# Mutating an antibody Fv against a ferredoxin-type protein

The target is a 2Fe-2S ferredoxin-type domain-containing protein from unclassified Bdellovibrionales.

Target sequence: MPDKLHKIKILPLNKEIWIDEITDVREALLKEGIKLKSICGGYSQCGMCKVKIIEGKEFISEIKFLEKGLLGNVFHITKERLSCQLYIKGDITIEIPNN

Starting template, numbered sequentially along each chain: VH: QVQLTESGPGLVAPSQSLSITCTVSGFDLELSDVHWVRQPPGKGLEWLVVIMPADKKTYNSALKSRLSISKDNSKSQVFLKMNSLQTDDTAMYYCAREGEDMYWGQGTTLTVSS VL: DIELTQSPATLSVTPGDSVSLSCRASQSINDMLHWYQQKSHESPRLLIKYASESLSGIPSRFSGSGSGTDFTLSINSVETEDFGMYFCQQGLGYPYTFGGGTKLEIK

Modelled complex:
């Protein structure tokens, strides 16, 4: 089956990248040379690969126990996800935090 | 509806190998975390392993040398293999899917006895 | 590995009593503590997630509290259907670990 590609618009960089539905967002960002903090290598153990969902929240993967615990109970208010646990099935806009 | 069903051999002799299958439905296995957890009779729960998207895996280090996990997304199946079985491997074996909640299968009993 | 110590091991009560079950973690796990009920011959059932968040369909007599290392599951006015095993689980990181359990039994 041909892979569906979806667009990620990345703020504040204003860069656009394309990703299939089975690649996590952290991997896609690293492949494009966009640096994210991480000490666990994308295993959702450290909570450092945070991104903020600006648009397209209806297209993001379900949050999991481990991820929610690392982000905190207010993740739905802050709109944060761990990019290593984030999969998309439609176009989204994310913001990468400066810190 | 999320469903998980474990199936396995039931009774196995010591030193043999175990293969247990978790058949799933109601969620996308390719993008999901599926865990194996066991429970010896009358005792507590022991986490064994998780398989994640892109076949990322993390094993309980105490059992890592004897465990392997794999999946076949097209068959909606997750496989647990355990080598060098001993009588203290006798337990109920569960698979569970991690999402916003944990969904557990009904379990399958393994008895290791000569 | 993060150890969870549950106490008491057994709690014998009469229906209508109110009880508290304790779970202590060997290190801080913030609020990453989940409570399961397991009745005889059944798989575990998640009751409380993140120390205090009740799941849909769980009777209001169940409540959780605590953070850091000390956690409590409270059952106000125990009913006959509540007897069984109760386990805590830490979800801070792998390996996920479980407490040894508290058996809630009829006096």
């Amino acid at each position: 089956m041909p892979d569906k590609l979806h667009k990620i618009k990345i703020l504040p960089l204003n860069k656009e990248i394309w990703i299939d539905e089975i690649t996590d967002v952290r991997e896609a960002l690293l492949k494009e040379g966009i640096k994210l903090k991480s000490i666990c290598g994308g295993y959702s153990q450290c909570g450092m690969c945070k991104v903020k969902i600006i648009e397209g929240k209806e297209f993001i993967s379900e949050i999991k126990f481990l991820e929610k615990g690392l982000l905190g109970n207010v993740f739905h208010i802050t709109k944060e996800r761990l990019s290593c646990q984030l999969y998309i099935k439609g176009d989204i806009t994310i913001e990468i935090p400066n810190n | 509806q999320v469903q998980l069903t474990e199936s396995g051999p039931g009774l196995v002799a010591p030193s043999q190998s175990l293969s247990i299958t978790c058949t799933v439905s109601g969620f996308d296995l390719e993008l999901s975390d599926v865990h194996w957890v066991r429970q010896p009779p009358g005792k507590g729960l022991e986490w064994l392993v998780v398989i994640m998207p892109a076949d990322k895996k993390t094993y309980n280090s105490a059992l890592k040398s004897r465990l392997s996990i794999s999946k076949d997304n097209s068959k909606s199946q997750v496989f647990l293999k355990m080598n060098s079985l001993q009588t203290d491997d006798t337990a109920m074996y569960y698979c569970a899917r991690e999402g916003e909640d944990m969904y557990w299968g009904q379990g399958t009993t393994l008895t290791v006895s000569s | 590995d993060i150890e969870l110590t549950q106490s008491p091991a057994t709690l014998s009560v009469t229906p209508g009593d109110s009880v508290s079950l304790s779970c202590r973690a060997s290190q801080s796990i913030n609020d990453m503590l989940h409570w399961y009920q397991q009745k005889s011959h059944e798989s575990p059932r998640l009751l409380i997630k993140y120390a205090s968040e009740s799941l849909s369909g769980i009777p209001s007599r169940f409540s959780g509290s605590g953070s850091g290392t000390d956690f409590t599951l409270s059952i106000n006015s125990v009913e006959t259907e509540d007897f069984g095993m109760y386990f805590c689980q830490q979800g801070l990181g792998y390996p996920y670990t479980f407490g040894g359990g508290t058996k809630l039994e009829i006096k």

Every structure and outcome here is a computed prediction, not an experimental measurement.

## Trial 1

Should we expect VL Met32→Ile, Glu53→Phe and Tyr94→Trp to leave binding intact, or change it?

Prediction: Change it, much for the worse. In the template, these residues respectively touch target Gly69, form a salt bridge with target Lys68 and rest against target Leu66. Phenylalanine cannot keep that bridge, but the variant has no reliable pose, and no single mutation can be blamed.

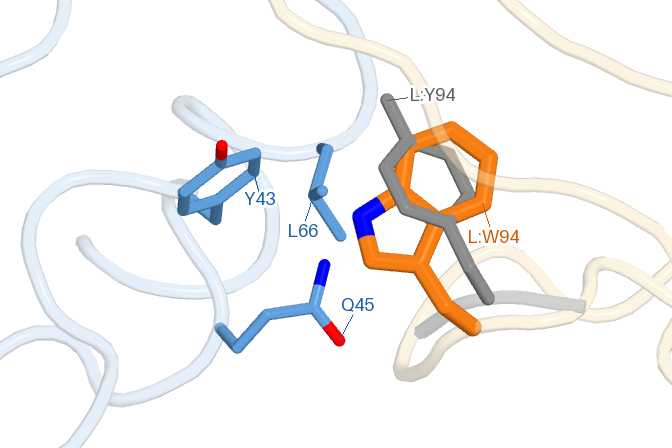
VL Tyr94→Trp, overlaid on the template's pose near target Tyr43, Gln45 and Leu66 (old side chain gray, new orange, target blue). The close-ups each come from a single predicted structure, whose polar contacts are dashed; the text goes by what most predictions agree on, which may be fewer bonds.

## Trial 2

What happens to binding with VL Tyr50→Phe?

Prediction: It is roughly unchanged, and the template stays. Removing the hydroxyl costs a hydrogen bond to the backbone of target Phe65, but the ring still lies against target Phe65 and Lys68. The hydroxyl seems dispensable.

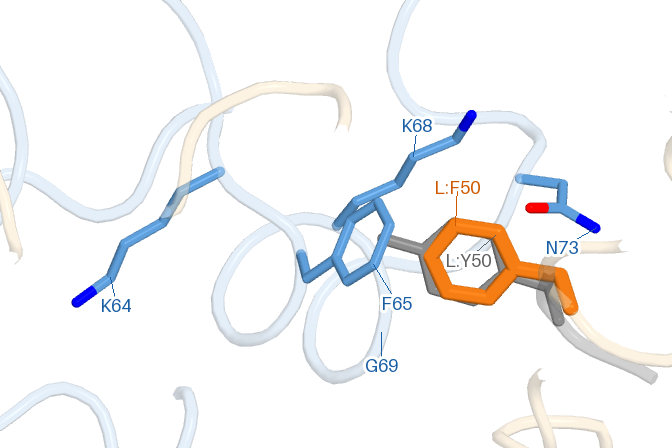
VL Tyr50→Phe with target Lys64, Phe65, Lys68, Gly69 and Asn73.

## Trial 3

Assume VH Leu31→Ile, VH Pro53→Leu and VL Tyr94→His are introduced. Does binding drop?

Prediction: Yes, sharply. Beforehand, VH Leu31 touches target Ile22 and Tyr87, VH Pro53 shares that tyrosine, and VL Tyr94 meets target Leu66. Reshaping these contacts may spoil the fit, but the new complex is too uncertain to tell.

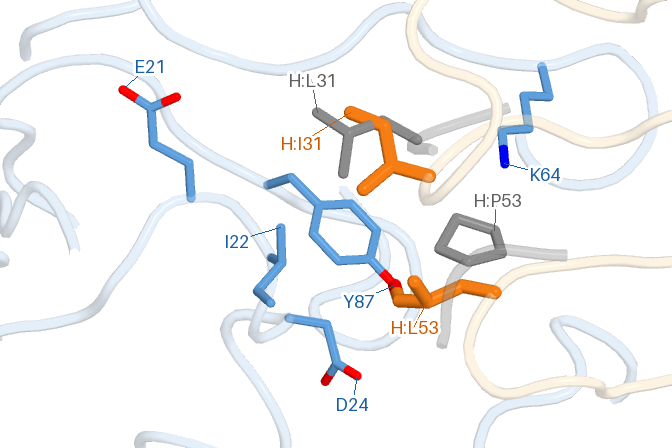
VH Leu31→Ile and Pro53→Leu near target Ile22 and Tyr87.

## Trial 4

With VL Gly91→Ser, would the binder hold the target more firmly?

Prediction: Yes, more firmly, and this becomes the template. Glycine, in CDR-L3, only grazes target Leu66, whereas serine reaches target Phe65. A small side chain probably fills spare room beside this ring, which both chains surround.

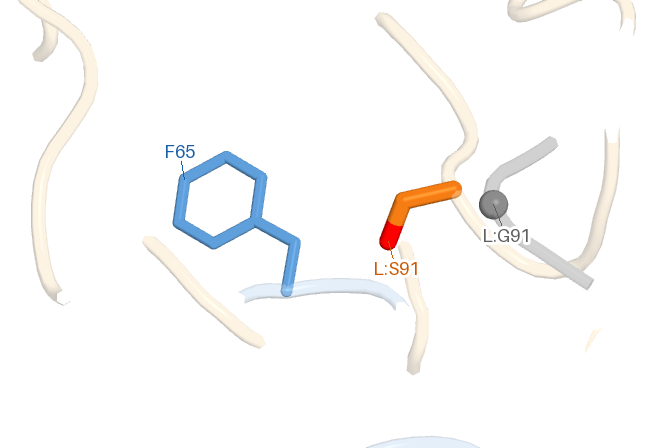
VL Gly91→Ser beside target Phe65.

## Trial 5

Does the binder bind better with VL Gln89→Tyr?

Prediction: No, far worse. VL Gln89 lightly touches target Phe65, and with tyrosine no dependable binding mode emerges. The bulkier side chain may crowd the pocket holding that phenylalanine.

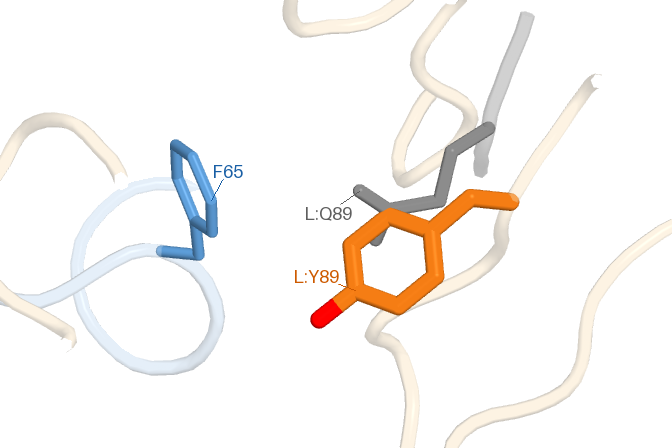
VL Gln89→Tyr beside target Phe65.

## Trial 6

Should we expect VL Met32→Glu to preserve binding, or change it?

Prediction: Change it, greatly for the worse. Methionine, in CDR-L1, rests against Gly69 in a target helix, while the glutamate variant cannot be placed confidently. In this template's surroundings, a charge may be a poor substitute for nonpolar contact.

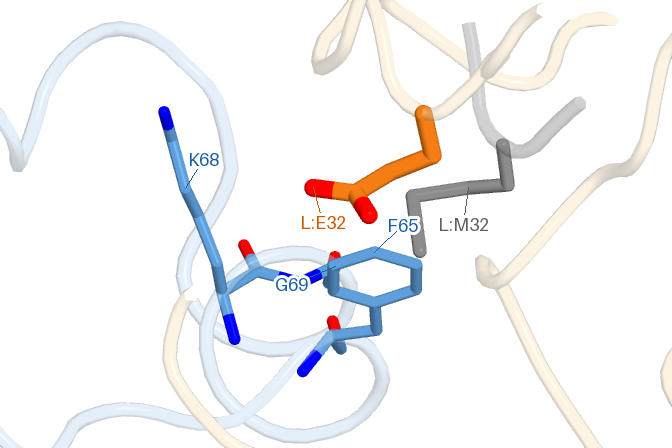
VL Met32→Glu near target Phe65, Lys68 and Gly69.

## Trial 7

What happens to binding if we go with VH Gly99→Thr?

Prediction: It weakens. Like glycine, threonine only skims target residues 62 to 65. Nearby, VH Glu100 loses its backbone hydrogen bond to target Glu62 and its packing against target Ile63. Target Lys68 switches its salt bridge from VL Glu53 to VL Asp31, and VL Met32 gains target Phe65. The losses apparently outweigh the gains.

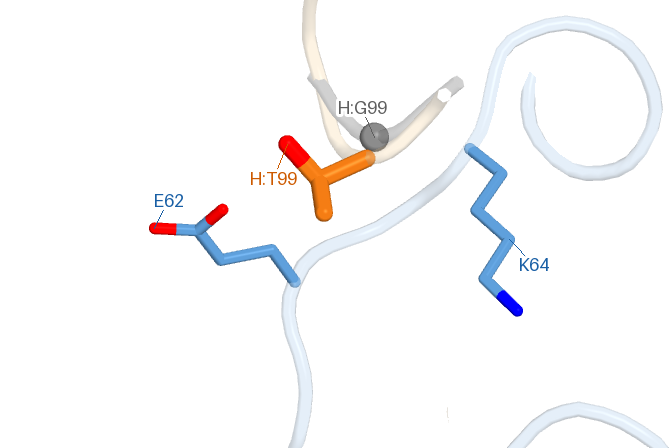
VH Gly99→Thr near target Glu62 and Lys64.

## Trial 8

Suppose VH Asp33→Trp, VH Arg97→Tyr and VL Met32→Ile are introduced. Does binding drop?

Prediction: Yes, steeply. The template has salt bridges from VH Asp33 to target Lys64 and from VH Arg97 to target Glu62, while VL Met32 touches target Gly69. Neutral aromatics cannot supply either bridge, a plausible cost, though there is no trustworthy pose to inspect.

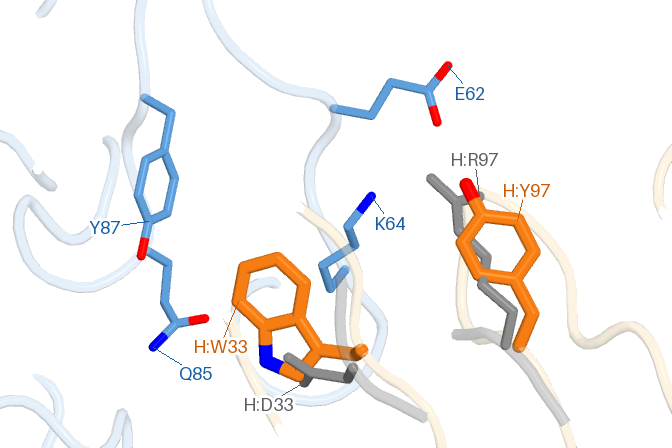
VH Asp33→Trp and Arg97→Tyr near target Glu62, Lys64, Gln85 and Tyr87.

## Trial 9

With VH Met52→Glu, VL Met32→Glu and VL Tyr50→Phe, would the binder hold on more firmly?

Prediction: Yes, more firmly, and all three enter the template. VH residue 52 trades contact with target Tyr43 for a salt bridge to target Lys64. VL Glu32 hydrogen-bonds to the backbone of target Gly69, and VL Phe50 keeps the ring contacts.

The pose also shifts: VH Asp28 pairs with target Lys89, VH Leu31 leaves target Ile22 and Tyr87 for Phe59, and VH Glu30 nears the like-charged target Glu21. Alone, VL Glu32 is predicted to be very harmful and VL Phe50 neutral, so the gain may depend on the new bridge and pose.

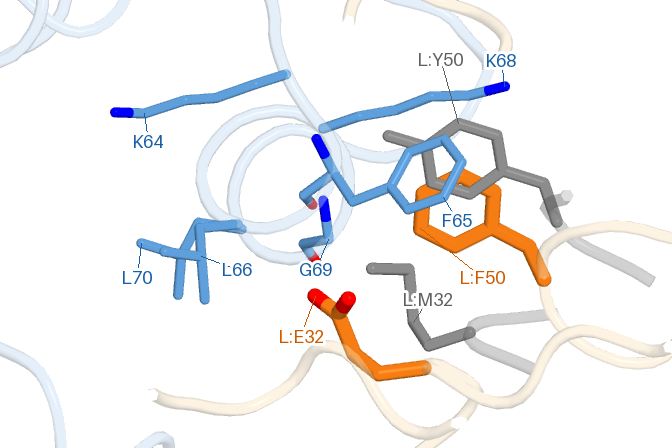
VL Tyr50→Phe and Met32→Glu near target Phe65, Leu66, Lys68 and Gly69.

## Trial 10

Is binding better with VH Pro53→Tyr, VH Lys56→Ser and VL Leu92→Asn?

Prediction: No, far worse. Both original VH residues lean on target Tyr87, and VL Leu92 brushes target Leu66. Enlarging one CDR-H2 side chain while shortening the other may disrupt that packing, but the variant's placement is unresolved.

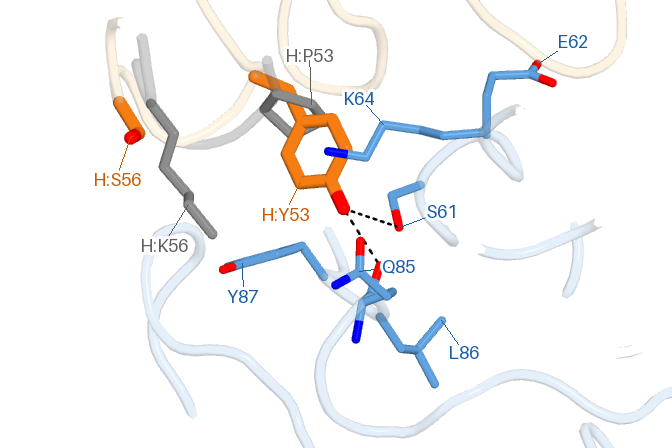
VH Pro53→Tyr and Lys56→Ser near target Ser61, Lys64 and Tyr87.

## Trial 11

Should VH Arg97→Tyr leave binding intact, or change it?

Prediction: Change it, much for the worse. Tyrosine touches and hydrogen-bonds to target Glu62, but arginine's salt bridge is gone, and VH Glu100 loses contact with target Ile63. A neutral hydrogen bond appears unable to replace the charge pair.

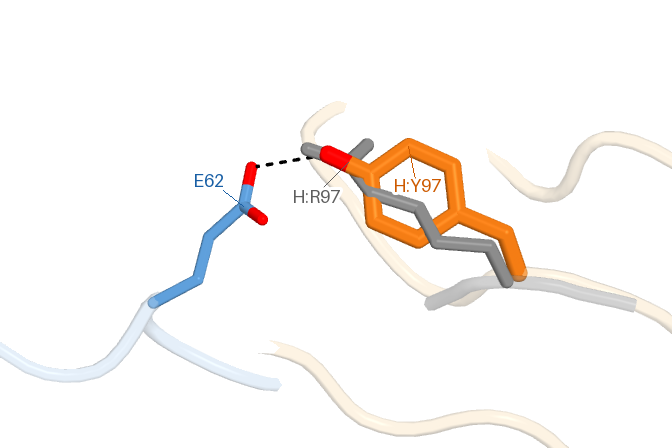
VH Arg97→Tyr beside target Glu62.

## Trial 12

What happens to binding with VH Lys56→Arg, VH Glu100→Asp and VL Glu32→Phe?

Prediction: It gets much weaker. In the template, VH Lys56 meets target Tyr87, VL Glu32 bonds to target Gly69, and VH Glu100 touches target Ile63 and Phe75 while hydrogen-bonding to target His76. Aspartate may fall short of those partners, but without a credible pose the cause remains open.

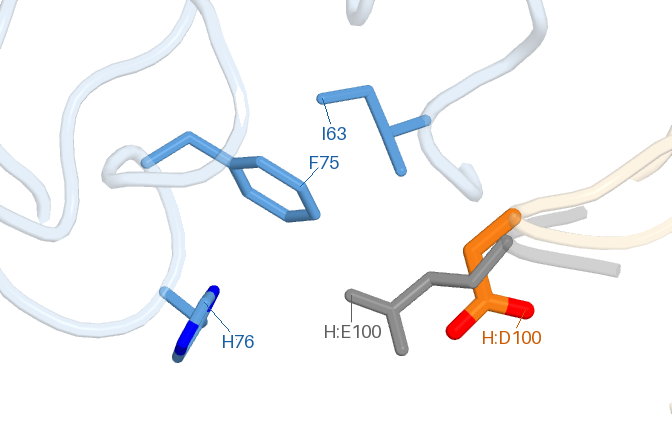
VH Glu100→Asp near target Ile63, Phe75 and His76.

## Trial 13

Assume VH Gly99→Thr is introduced into the current template. Does binding drop?

Prediction: No, it rises, and the mutation is kept. Where glycine makes glancing contacts, threonine now presses against target Glu62 and forms a backbone hydrogen bond with target Phe65. VH Ser32 gains a hydrogen bond to target Glu62, VH Glu100 exchanges target Ile63 for Lys68, and VL Glu32 reaches target Leu66. VL Lys49 no longer sits near the like-charged target Lys68. The shifted pose may explain the reversal from trial 7.

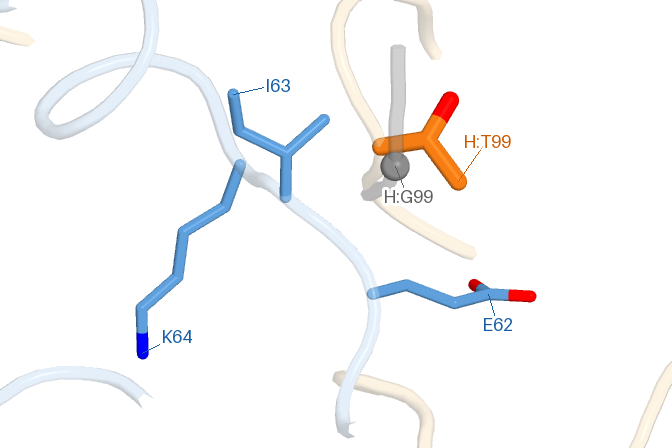
VH Gly99→Thr near target Glu62, Ile63 and Lys64.

## Trial 14

With VH Glu52→Tyr, VL Phe50→Asn and VL Leu92→Phe, would the binder grip more firmly?

Prediction: No, far less firmly. The mutations remove a charged partner of target Lys64 and a ring lying against target Phe65 and Lys68, and add bulk near target Leu66. Any of these could matter, as no convincing complex emerges.

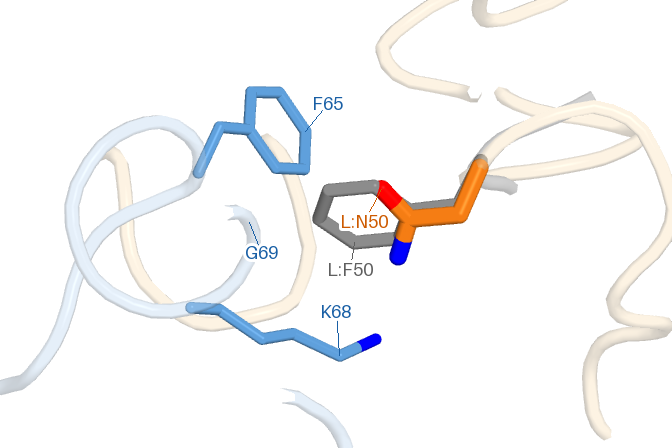
VL Phe50→Asn near target Phe65, Lys68 and Gly69.

## Trial 15

Does the binder bind better with VH Lys57→Pro?

Prediction: No, worse. Neither residue consistently touches the target, yet VH Lys56 loses its packing with target Tyr87, and VH Glu30 its salt bridge with target Lys89. Proline may act indirectly by constraining the CDR-H2 backbone.

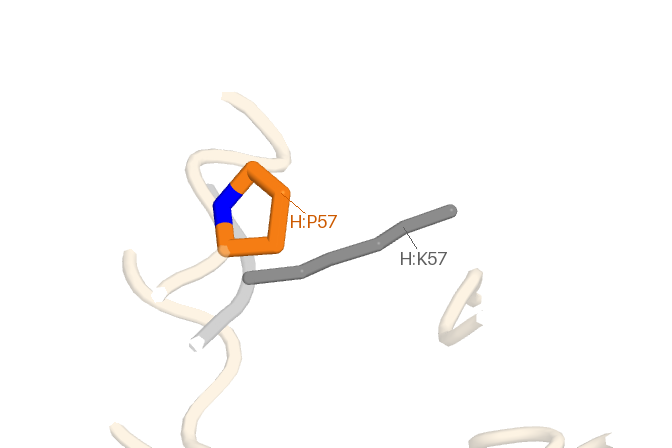
VH Lys57→Pro, with no target residue close enough to draw.

## Trial 16

Should we expect VH Asp33→Ser, Pro53→Val and Thr58→Gly to leave binding intact, or change it?

Prediction: Change it, for the better, and all three join the template. VH Ser33 gives up the salt bridge to target Lys64, which still pairs with VH Glu52. Valine touches target Ser61 and Tyr87 just as proline does, and VH position 58 has no stable contact either way. Packing of VH Asp28 against target Lys89 and VH Lys56 against target Tyr87 is lost. These contacts do not explain the gain.

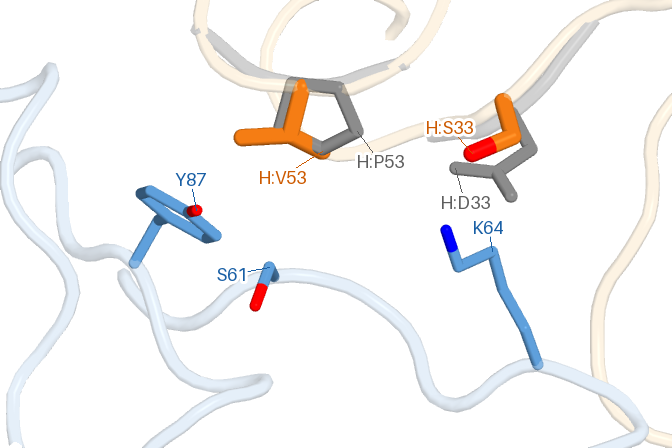
VH Pro53→Val and Asp33→Ser near target Ser61, Lys64 and Tyr87.

## Trial 17

Suppose VH Leu31→Ile, Ser32→Asn and Glu98→Thr are introduced. Does binding drop?

Prediction: Yes, severely. In the template, VH Leu31 nestles against target Phe59, Ile60, Ser61 and Lys89, and both its backbone and VH Ser32 hydrogen-bond to target Glu62. VH Glu98 lies along target Lys64 and bonds to the backbone of target Phe65. This network may demand precise shapes, though the variant's own contacts are uncertain.

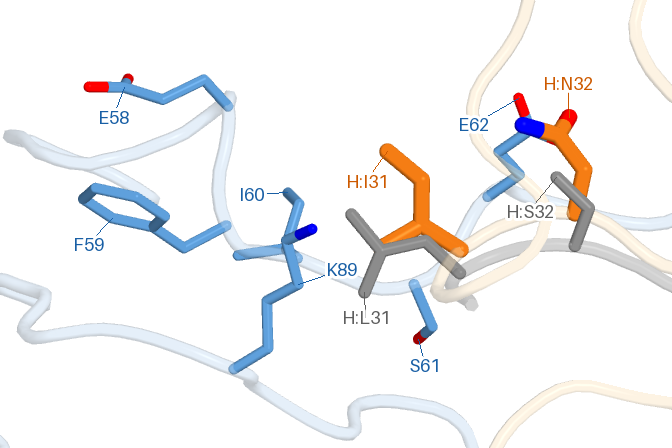
VH Leu31→Ile and Ser32→Asn, overlaid on the template's pose near target Phe59, Ile60, Ser61, Glu62 and Lys89.

## Trial 18

What happens to binding if we go with VH Ser33→Asn?

Prediction: It stays about level, so the template keeps serine. Asparagine makes fuller contact with target Lys64, which serine scarcely reaches, but this apparently adds little.

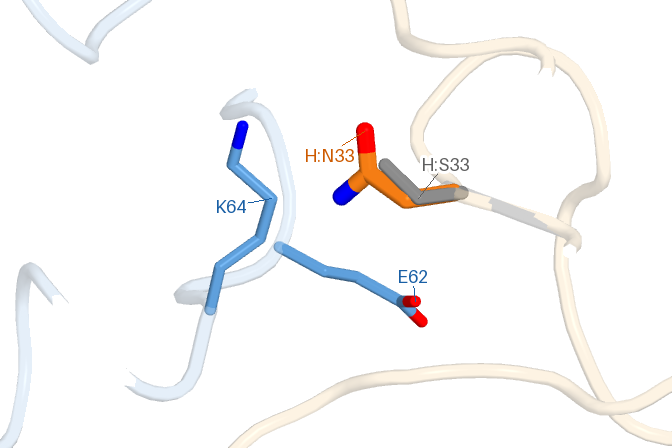
VH Ser33→Asn near target Glu62 and Lys64.

## What the predictions favor

The best design comes from trial 16 and is predicted to bind far better than the start. It carries VH Asp33→Ser, Met52→Glu, Pro53→Val, Thr58→Gly and Gly99→Thr, with VL Met32→Glu, Tyr50→Phe and Gly91→Ser.

Final sequence: VH: QVQLTESGPGLVAPSQSLSITCTVSGFDLELSSVHWVRQPPGKGLEWLVVIEVADKKGYNSALKSRLSISKDNSKSQVFLKMNSLQTDDTAMYYCARETEDMYWGQGTTLTVSS VL: DIELTQSPATLSVTPGDSVSLSCRASQSINDELHWYQQKSHESPRLLIKFASESLSGIPSRFSGSGSGTDFTLSINSVETEDFGMYFCQQSLGYPYTFGGGTKLEIK

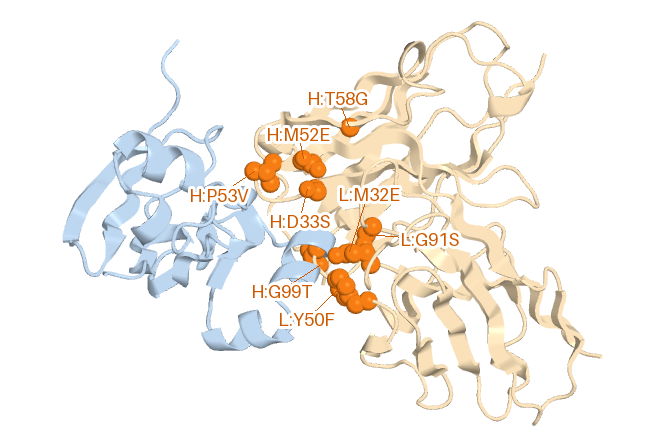
The final complex, target pale blue and binder pale orange, with side chains that differ from the start as orange spheres.

The predictions favor a snug enclosure for target Phe65, with an aromatic ring at VL 50 and a small serine at VL 91, alongside VL His34 and Tyr96 and VH Glu98 and Met102. Around it, they favor complementary charges: most clearly VH Arg97 for target Glu62, then VH Glu52 for target Lys64, VL Glu53 for target Lys68, and VH Asp28 and Glu30 for target Lys89. Aliphatic side chains at VH 31 and 53 cover target Phe59 and Tyr87, while VH Glu100 reaches target His76.

They disfavor tyrosine at VL 89 or VH 97, proline at VH 57, and most attempts to replace several contacting residues at once. VH Thr99 and VL Glu32 appear in improved designs only with the shifted pose, so judge them within the template that carries them.